Worked Example: Fitting a Three-Helix Minibinder to a Fungal Geranylgeranyl Pyrophosphate Synthase

The most distinctive residue of this site is the target's own last one, a phenylalanine whose ring and backbone are both within the binder's reach. The target is geranylgeranyl pyrophosphate synthase from Penicillium, and the binder is a minibinder of 73 residues. The structures and binding outcomes described here all come from a structure prediction model; none is a laboratory measurement.

Target sequence: MDILQRTRLFRRRLAAKKTSQLLSTASKSDSTTRESSTPSGSSNVTITTSPSSVSDSLVLDYSALTAPCDYIRSLPSKNVRKKLIDAFNVWFQLPDDATTGIENIISDLHNSSLILDDMQDNSLLRRGRPATHCIFGNAQSINSATYMVLSSCLILQRMPPPGLGVIDVLLNGLRELSLGQSWELKWKFHLSCPSVQEYTAMIDGKTGAMFVLLVRLMHRFSQHNLSLPELDRFATLLGRFYQVRDDYLNLQNDSYSEQKGFCEDLDEGKFSFPIVSCFNSDPVARDIIIGIFRQNGNSESTLSKNTKIYILGLIKRSGAFEATRELLDRSMHELRAALSSLEESTGQKNPGLRAILTALSMF
Starting binder sequence: DDDDDEQSDADFPMLVSPEANKDDDDSEVSEERMRALQIAFLRLAREFDDWFGASVNYDETDEEMLERWRRRQ

Predicted complex (target, then binder):
């Protein structure tokens, strides 16, 4: 499906989706929370009177803030966050209100990152529908994505009394996510390919920190004193495996890849693991691919299919796809071993996590 | 209200029942059950891809998904 067909389908989906989810206006913020006083520094003497019908009926218009948030939350998705949380909860045994709160925190953070990623990557589609910024514009989307981060903090603050330092868990996780993203953006901007070690540190932040954050939040609300170093290691390994898997799958040349968006990481100029591996083993391929990325970045365009196929040939000849597959195999072995170690130390098998690993290994 | 993959415990694909280790009459049932299990795992992987924001082909059938995975092996 070419760009024009995607654009027509996009516009048709927009026109067809007339669902009156009156979320901002219909949801009305009538929830009773602690009121806060507003300071007054006014020098105006005549402000003493107002129509009585206005003072108690002041309706703040939240729609510009919440509409982008509600839009991305409305995109259809199976609740895999809940599945992951439920699998971990075999060990943590949290009550439903705690797992729901944690799920909502992770959901808002992840949806915020998706809004921002689509803008940074100039993506037109998210889950088969228009990207948030394509509807609401960059400025409004940035402000609403920022609010979703604040919303995650507000959700945590309202949960039953957490132990000392629970907000620090969330804030530290956000810092690690941001730091990892900053390195990837820097490398793309400067056309500076990272080492394998730098790549690994970046994906531990960009992707792994979300899994670590999830596990640390659950651990902090749990009455069980589980091994946090083992949990952190498992979560980190899960994030590494997933990100390298995603990088590998993005560069597959088959009919499915053409239907979902052929090698979009190449258009972005992303230093994915197959690219990093290729550059380490073939300096001639490196110079060619860097040249292509430089020229494409100047135009904000997509690469032709023939150019992408040429790049895939260079990556294949370098042995980088084989090296990536070998890394994935070793990473899954380490991940399964880390899972078994947690099962032994907790005394409880985790069939849910094992099913997730099996699913992820079937790429 | 939308129906999803509600028949089984929709959280995770479960392991095959030990009773499936019966005689030769169960060999076709075992293959059909293995196929269903493979599709269930592939659906779970697609849900993760959708959650993490990878591109997903929403028009792909279960049969096409299974055949794609087999070709990649």
């Amino acid at each position: 499906m070419d760009i024009l067909q995607r654009t027509r389908l996009f516009r048709r989906r927009l026109a067809a989706k007339k669902t009156s989810q009156l979320l901002s206006t219909a949801s009305k913020s009538d929830s009773t929370t602690r009121e806060s006083s507003t300071p007054s520094g006014s020098s105006n003497v005549t402000i003493t009177t107002s129509p009585s019908s206005v003072s108690d009926s002041l309706v703040l218009d939240y729609s510009a803030l919440t509409a982008p948030c509600d839009y991305i939350r409305s995109l259809p998705s199976k609740n895999v966050r809940k599945k992951l949380i439920d699998a971990f909860n075999v060990w943590f045994q949290l009550p439903d209100d705690a797992t729901t709160g944690i799920e909502n925190i992770i959901s808002d953070l992840h949806n915020s990152s998706l809004i921002l990623d689509d803008m940074q990557d100039n993506s037109l589609l998210r889950r088969g529908r228009p990207a948030t910024h394509c509807i609401f514009g960059n400025a409004q989307s940035i402000n609403s994505a920022t609010y979703m981060v604040l919303s995650s903090c507000l959700i945590l603050q309202r949960m039953p009394p957490p132990g000392l330092g629970v907000i620090d868990v969330l804030l530290n996780g956000l810092r690690e996510l941001s730091l990892g993203q900053s390195w990837e953006l820097k490398w793309k901007f400067h056309l500076s390919c990272p080492s394998v070690q730098e790549y690994t540190a970046m994906i531990d932040g960009k992707t792994g920190a979300m899994f670590v954050l999830l596990v640390r939040l659950m651990h902090r609300f749990s009455q069980h004193n589980l091994s946090l170093p083992e949990l952190d290691r498992f979560a980190t390994l899960l994030g590494r495996f997933y990100q390298v898997r995603d990088d590998y799958l993005n560069l597959q040349n088959d009919s499915y890849s053409e239907q979902k968006g052929f090698c979009e990481d190449l258009d972005e100029g992303k230093f994915s693991f197959p690219i990093v591996s290729c550059f380490n083993s073939d300096p001639v391929a490196r110079d060619i691919i860097i040249g292509i990325f430089r020229q494409n970045g100047n135009s904000e365009s997509t690469l032709s299919k023939n150019t992408k196929i040429y790049i895939l040939g260079l990556i294949k000849r370098s042995g980088a796809f084989e090296a990536t597959r070998e890394l994935l195999d070793r990473s899954m072995h380490e991940l399964r071993a880390a899972l078994s170690s947690l099962e032994e130390s907790t005394g409880q098998k985790n069939p849910g996590l094992r099913a997730i690993l099996t699913a992820l290994s079937m790429f | 209200d939308d129906d999803d993959d509600e028949q089984s415990d929709a959280d995770f694909p479960m392991l095959v029942s030990p009773e499936a280790n019966k005689d030769d009459d169960d060999s076709e049932v075992s293959e059909e059950r293995m196929r269903a299990l493979q599709i269930a795992f592939l659906r779970l992987a697609r849900e993760f891809d959708d959650w993490f924001g990878a591109s997903v082909n929403y028009d792909e059938t279960d049969e096409e998904m299974l055949e794609r995975w087999r070709r990649r092996q």

That last residue is target Phe363. In the starting model, binder Trp69 packs against it and the side chain of binder Gln73 hydrogen-bonds to its backbone. Nearby, target Met362, Ala359 and Ile356 form a greasy strip under the binder's second helix, which also carries Phe48 and Trp51 toward target Val80 and Leu84. Charge surrounds this strip: target Lys83 pairs with binder Glu47, Arg245 with binder Asp49, and Asp254 with binder Arg72. Each variant below is built on the best design so far.

1. The predicted effect of V16T/P18Y/L37I on binding is strongly positive, and the variant becomes the best design so far. Positions 16 and 18 lie on the binder's first helix, position 37 on its second, and none makes a steady contact beforehand. Thr16 now packs on target Pro351 and Gly352, while the neighboring binder Glu19 gains contact with Pro351, Arg354 and Ala355. Glu19's negative charge probably suits Arg354. Tyr18 and Ile37 still touch nothing steadily, so the contacts do not show what they contribute.

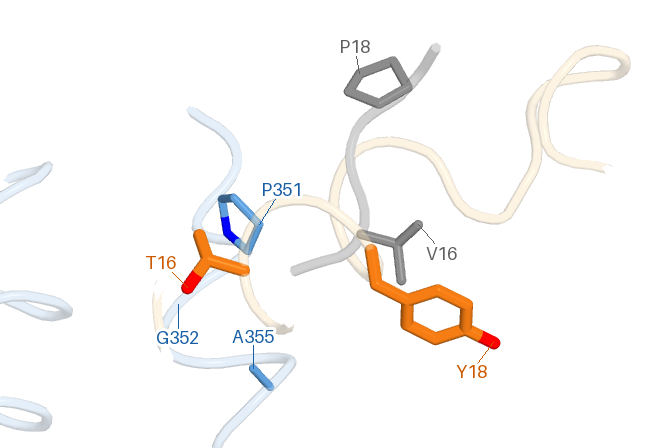
V16T and P18Y near target Pro351, Gly352 and Ala355, with the old side chains in gray, the new ones in orange and the target's residues in blue. Throughout, dashed lines are the polar contacts of just the one model drawn; only those that persist from model to model count as bonds in the text.

2. The F12E/W51L/R68V variant is compared with the best design so far, and its predicted binding is judged far worse; it is set aside. Before the edits, Phe12 packs on target Lys83, Gly352 and Ile356. Trp51 covers Val80, Arg81, Leu84, His110 and Phe211, and Arg68 lies on Tyr256. With the edits, the model no longer settles on a reliable binding pose, so the new contacts cannot be read. A likely factor is the loss of two large aromatic side chains from greasy surroundings, though the three edits cannot be separated.

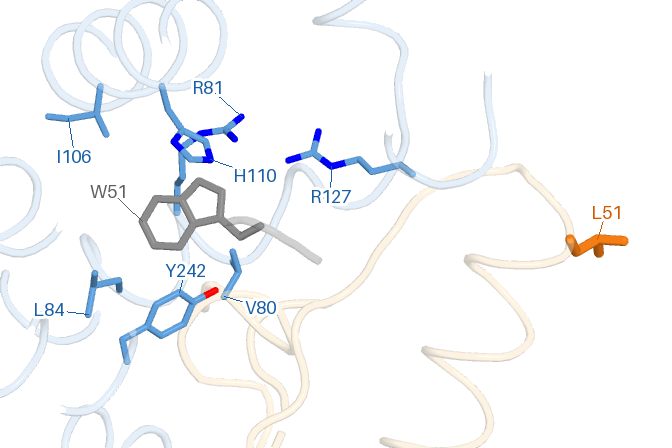
W51L, laid onto the earlier design's pose, near target Val80, Arg81, Leu84 and His110.

3. Variant A45G/E47Q on the binder: predicted affinity matches that of the best design so far, which stays in place. Both positions are on the second helix. Ala45 packs on target Ala359, and glycine, lacking a side chain, leaves only a faint contact there. Glu47 packs on Val80 and forms a salt bridge with Lys83; Gln47 keeps the packing and replaces the salt bridge with a hydrogen bond. Glutamine is uncharged but still polar, which may be why the exchange costs so little.

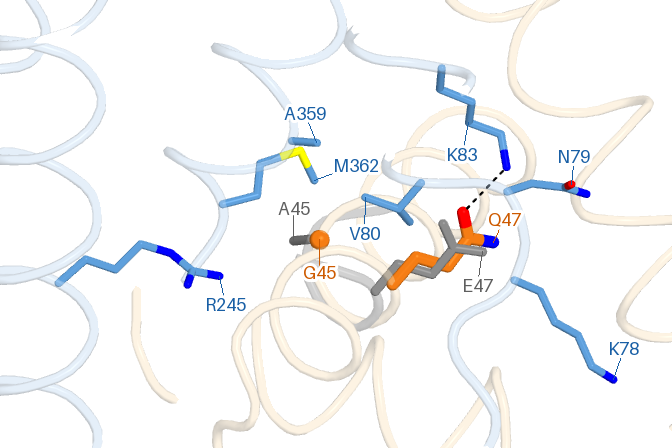
A45G and E47Q near target Ala359, Val80 and Lys83.

4. The predicted effect of L15S/E47T/D49K on binding is strongly negative, and the variant is not kept. Leu15 begins with only a slight contact to target Ala355. Glu47 is paired with Lys83, and Asp49 forms a salt bridge with Arg245. The edited binder has no dependable pose in the model. Lysine at position 49 would set positive charge against positive Arg245, a plausible source of trouble, but the edits arrive together and the blame cannot be assigned.

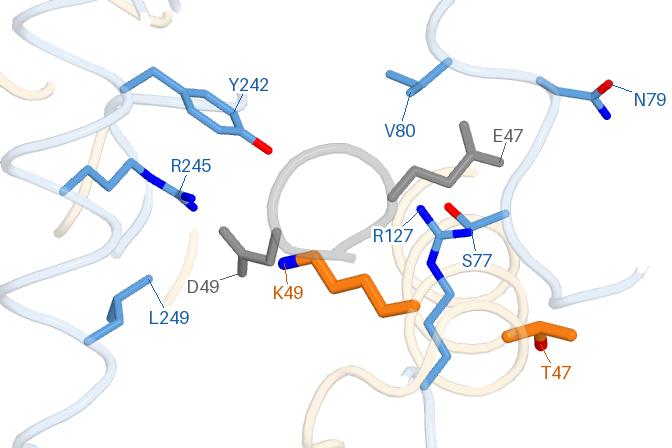
E47T and D49K, laid onto the earlier design's pose, near target Val80, Tyr242 and Arg245.

5. The F12A/E47L/F48M variant is compared with the best design so far, and its predicted binding is judged far worse, so it is dropped. Ala12 loses Phe12's contacts with target Lys83, Gly352 and Ile356. Leu47 still packs on Val80 but gives up the salt bridge with Lys83. Met48 stays on Ile356 and Leu360 yet loses Val80 and Tyr242. The shared theme is probably lost side-chain contact, most severe where alanine replaces a large ring; no single edit can be held responsible.

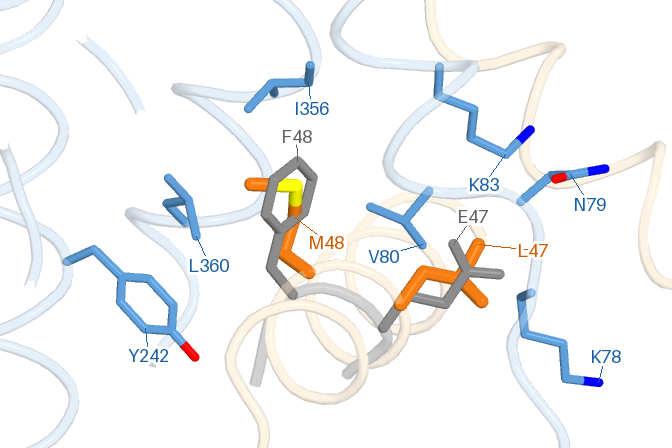
E47L and F48M near target Val80, Lys83, Tyr242, Ile356 and Leu360.

6. Variant F52M/S55T on the binder: predicted affinity increases over the best design so far, and both edits are carried forward. Position 52 ends the second helix. Phe52 packs on target His110, Phe211 and Tyr242; Met52 keeps the last two and adds a hydrogen bond from its backbone to His110. In the following loop, Ser55 packs on Lys260 and hydrogen-bonds to Glu264, whereas Thr55 keeps only the packing. Methionine is greasy enough to suit the two aromatic rings, which may help, but the pair is not separated.

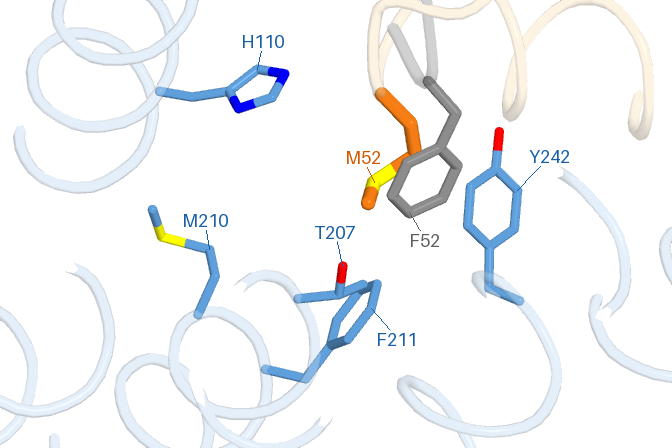
F52M near target His110, Phe211 and Tyr242.

7. The predicted effect of E31M/E47K/R72Q on binding is strongly negative, and the best design so far is unchanged. Glu31 has no steady target contact. Glu47 now packs on target Lys78 while bridging to Lys83, and Arg72, on the third helix, packs on Gln252 and pairs with Asp254. No trustworthy pose emerges for the variant. Lys47 would face two lysines of like charge, and Gln72 cannot offer Asp254 a positive charge; either could plausibly hurt.

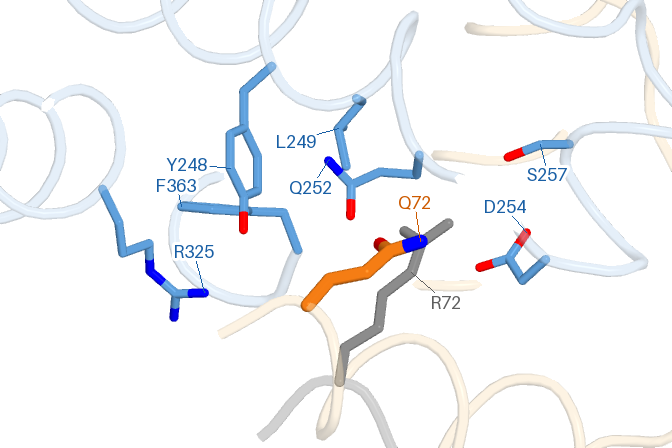
R72Q, laid onto the earlier design's pose, near target Gln252 and Asp254.

8. The E47D/N57D variant is compared with the best design so far, and its predicted binding is judged equivalent; the edits are not adopted. Asp47 still packs on target Lys78 but no longer bridges to Lys83, perhaps because aspartate is shorter. In the loop, Asn57 packs on Tyr256, hydrogen-bonds to it through its backbone, and hydrogen-bonds to Gln259. Asp57 loses only the Gln259 bond. Neither loss registers in the prediction.

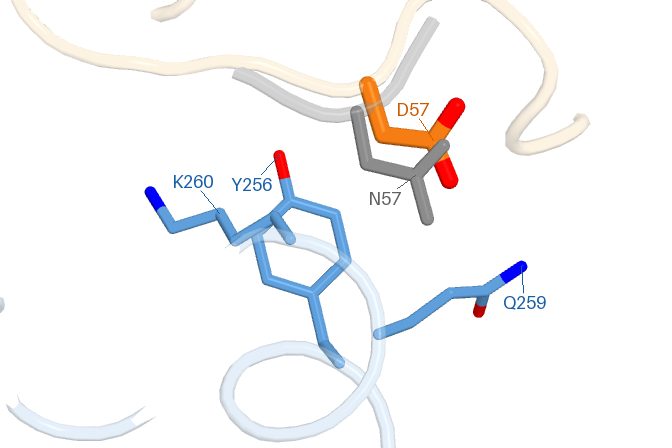
N57D near target Tyr256 and Gln259.

9. Variant Q38R/N57D on the binder: predicted affinity matches that of the best design so far, which is retained. Gln38 and Arg38 both pack on target Met362, so the added charge brings no new contact. Asp57 again keeps Tyr256 and gives up Gln259. The unchanged outcome probably reflects how much of the contact at both positions survives.

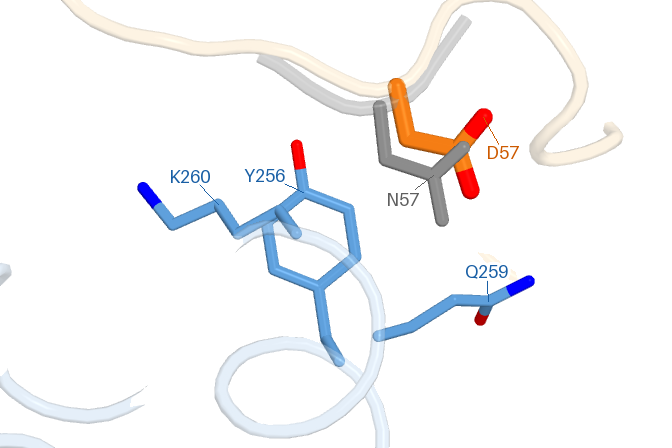
N57D, made alongside Q38R, near target Tyr256 and Gln259.

10. The predicted effect of D50E/T55S on binding is negative, and the variant is rejected. Asp50, on the second helix, packs on target Arg127, forms a salt bridge with it, and hydrogen-bonds to it through its backbone. Glu50 retains only the backbone bond. Ser55 loses the packing on Lys260, and the whole binder shifts. Glutamate has the same charge as aspartate but is longer, so size is the likelier problem at position 50, although T55S may contribute.

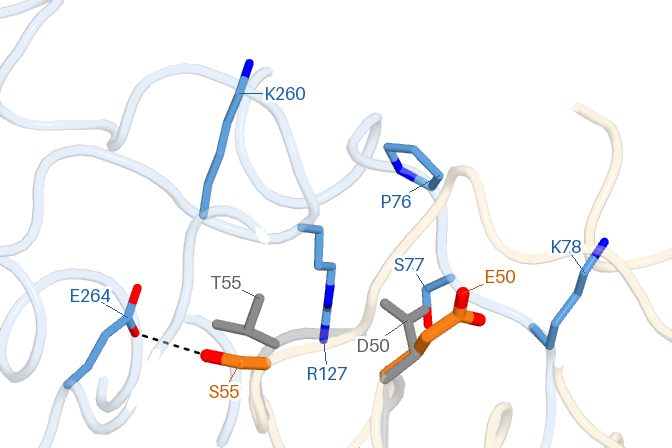
D50E and T55S near target Arg127, Lys260 and Glu264.

11. The D9N/L44F/N57D variant is compared with the best design so far, and its predicted binding is judged equivalent, so nothing is carried forward. Leu44 packs on target Ile356 and Ala359; the larger Phe44 keeps both and also reaches Val80 and Lys83. Asn9 barely meets Lys83, and Asp57 once more loses Gln259. The contacts do not explain why Phe44's wider reach brings no predicted gain.

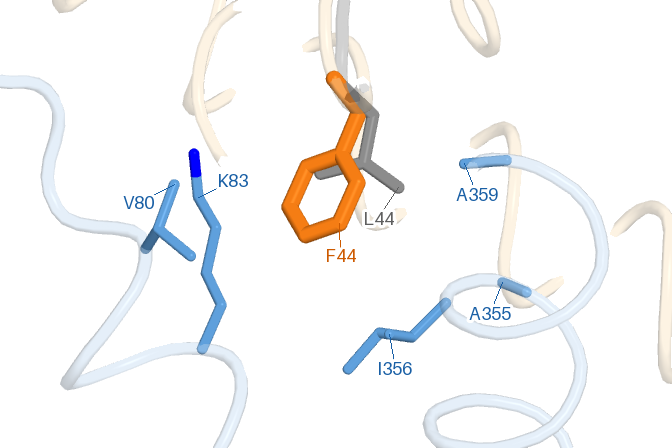
L44F near target Val80, Lys83, Ile356 and Ala359.

12. Variant S27N/D50E on the binder: predicted affinity decreases relative to the best design so far, which remains. Position 27, in a loop, has no steady target contact with either residue. Glu50 again loses the packing and salt bridge with target Arg127, keeping the backbone hydrogen bond. The longer acid is therefore the likelier cause. Contacts from binder Thr16 and Glu19 to Pro351 also disappear.

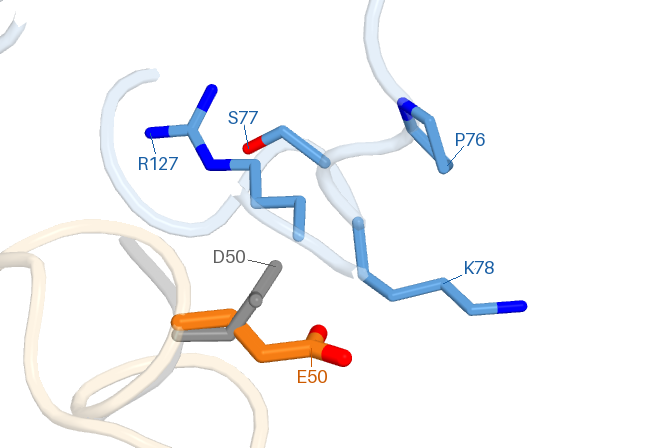
D50E, made alongside S27N, near target Arg127.

13. The predicted effect of D5E/D9N/V29L on binding is neutral, and the best design so far stands. Glu5 and Asn9 make only faint contacts around target Lys78, Asn79 and Lys83, and Leu29 makes none. Binder Asp4 loses its salt bridge with Lys78, yet the prediction does not suffer. These positions probably lie too far toward the edge to matter much.

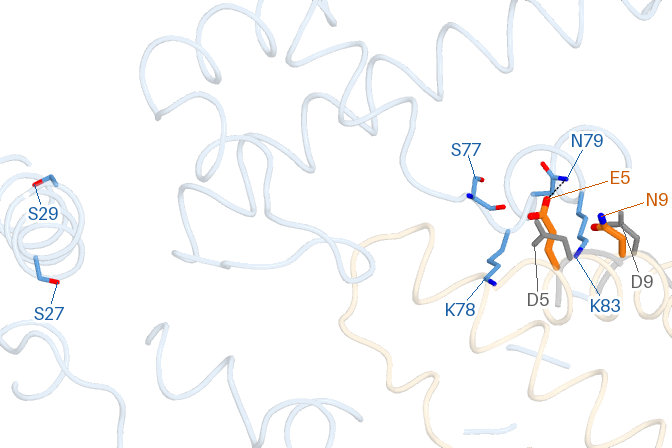
D5E and D9N near target Lys78, Asn79 and Lys83.

14. The D9N/D50E variant is compared with the best design so far, and its predicted binding is judged worse; it is not kept. Asn9 now packs on target Pro351, and Phe12 gains Ala87 and Ala355 as the binder shifts. Glu50 still lacks the packing and salt bridge with Arg127. Since D9N also appears in two variants predicted to be neutral, D50E is the more likely cause.

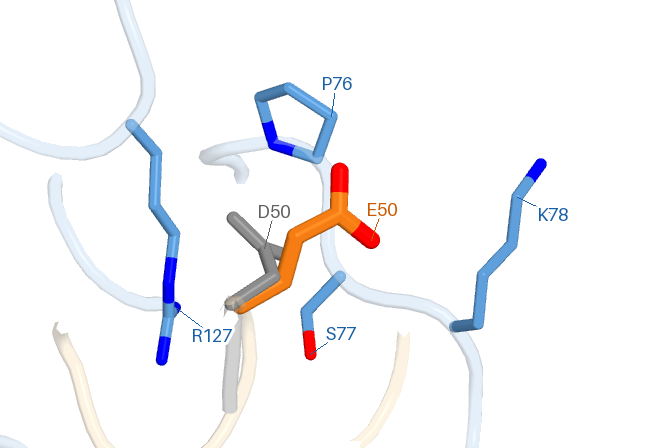
D50E, made alongside D9N, near target Arg127.

The overall best is the variant from paragraph 6, carrying V16T, P18Y, L37I, F52M and S55T. Its predicted binding is far better than the starting design's.

Final binder sequence: DDDDDEQSDADFPMLTSYEANKDDDDSEVSEERMRAIQIAFLRLAREFDDWMGATVNYDETDEEMLERWRRRQ

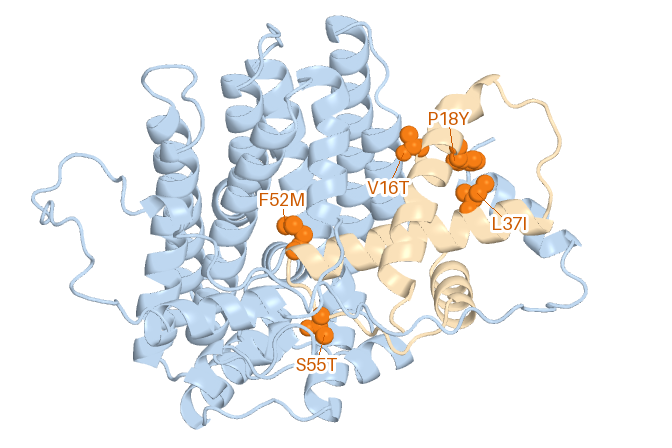
The whole final complex, with the target in pale blue, the binder in pale orange, and the side chains that differ from the start as orange spheres.

What does this target want from a binder? The predictions favor a greasy second helix: Phe41, Leu44, Phe48 and Trp51 of the binder lie along target Val80, Leu84, Ile356 and Ala359, with Met52 against Phe211 and Tyr242. Large aromatics at positions 12 and 51 look worth keeping, though their replacements were only tried in company. Position 44 accepts leucine or phenylalanine.

The clearest lesson about charge is at position 50, where aspartate suits target Arg127 and glutamate accompanies a predicted loss every time. Position 47 tolerates glutamine or aspartate, so its salt bridge with Lys83 seems dispensable; lysine there is a risk, but an unproven one. Keeping Asp49 opposite Arg245 and Arg72 opposite Asp254 is prudent for the same reason. Position 57 accepts asparagine or aspartate. Above all, avoid stripping large side chains from the greasy strip or placing like charges face to face.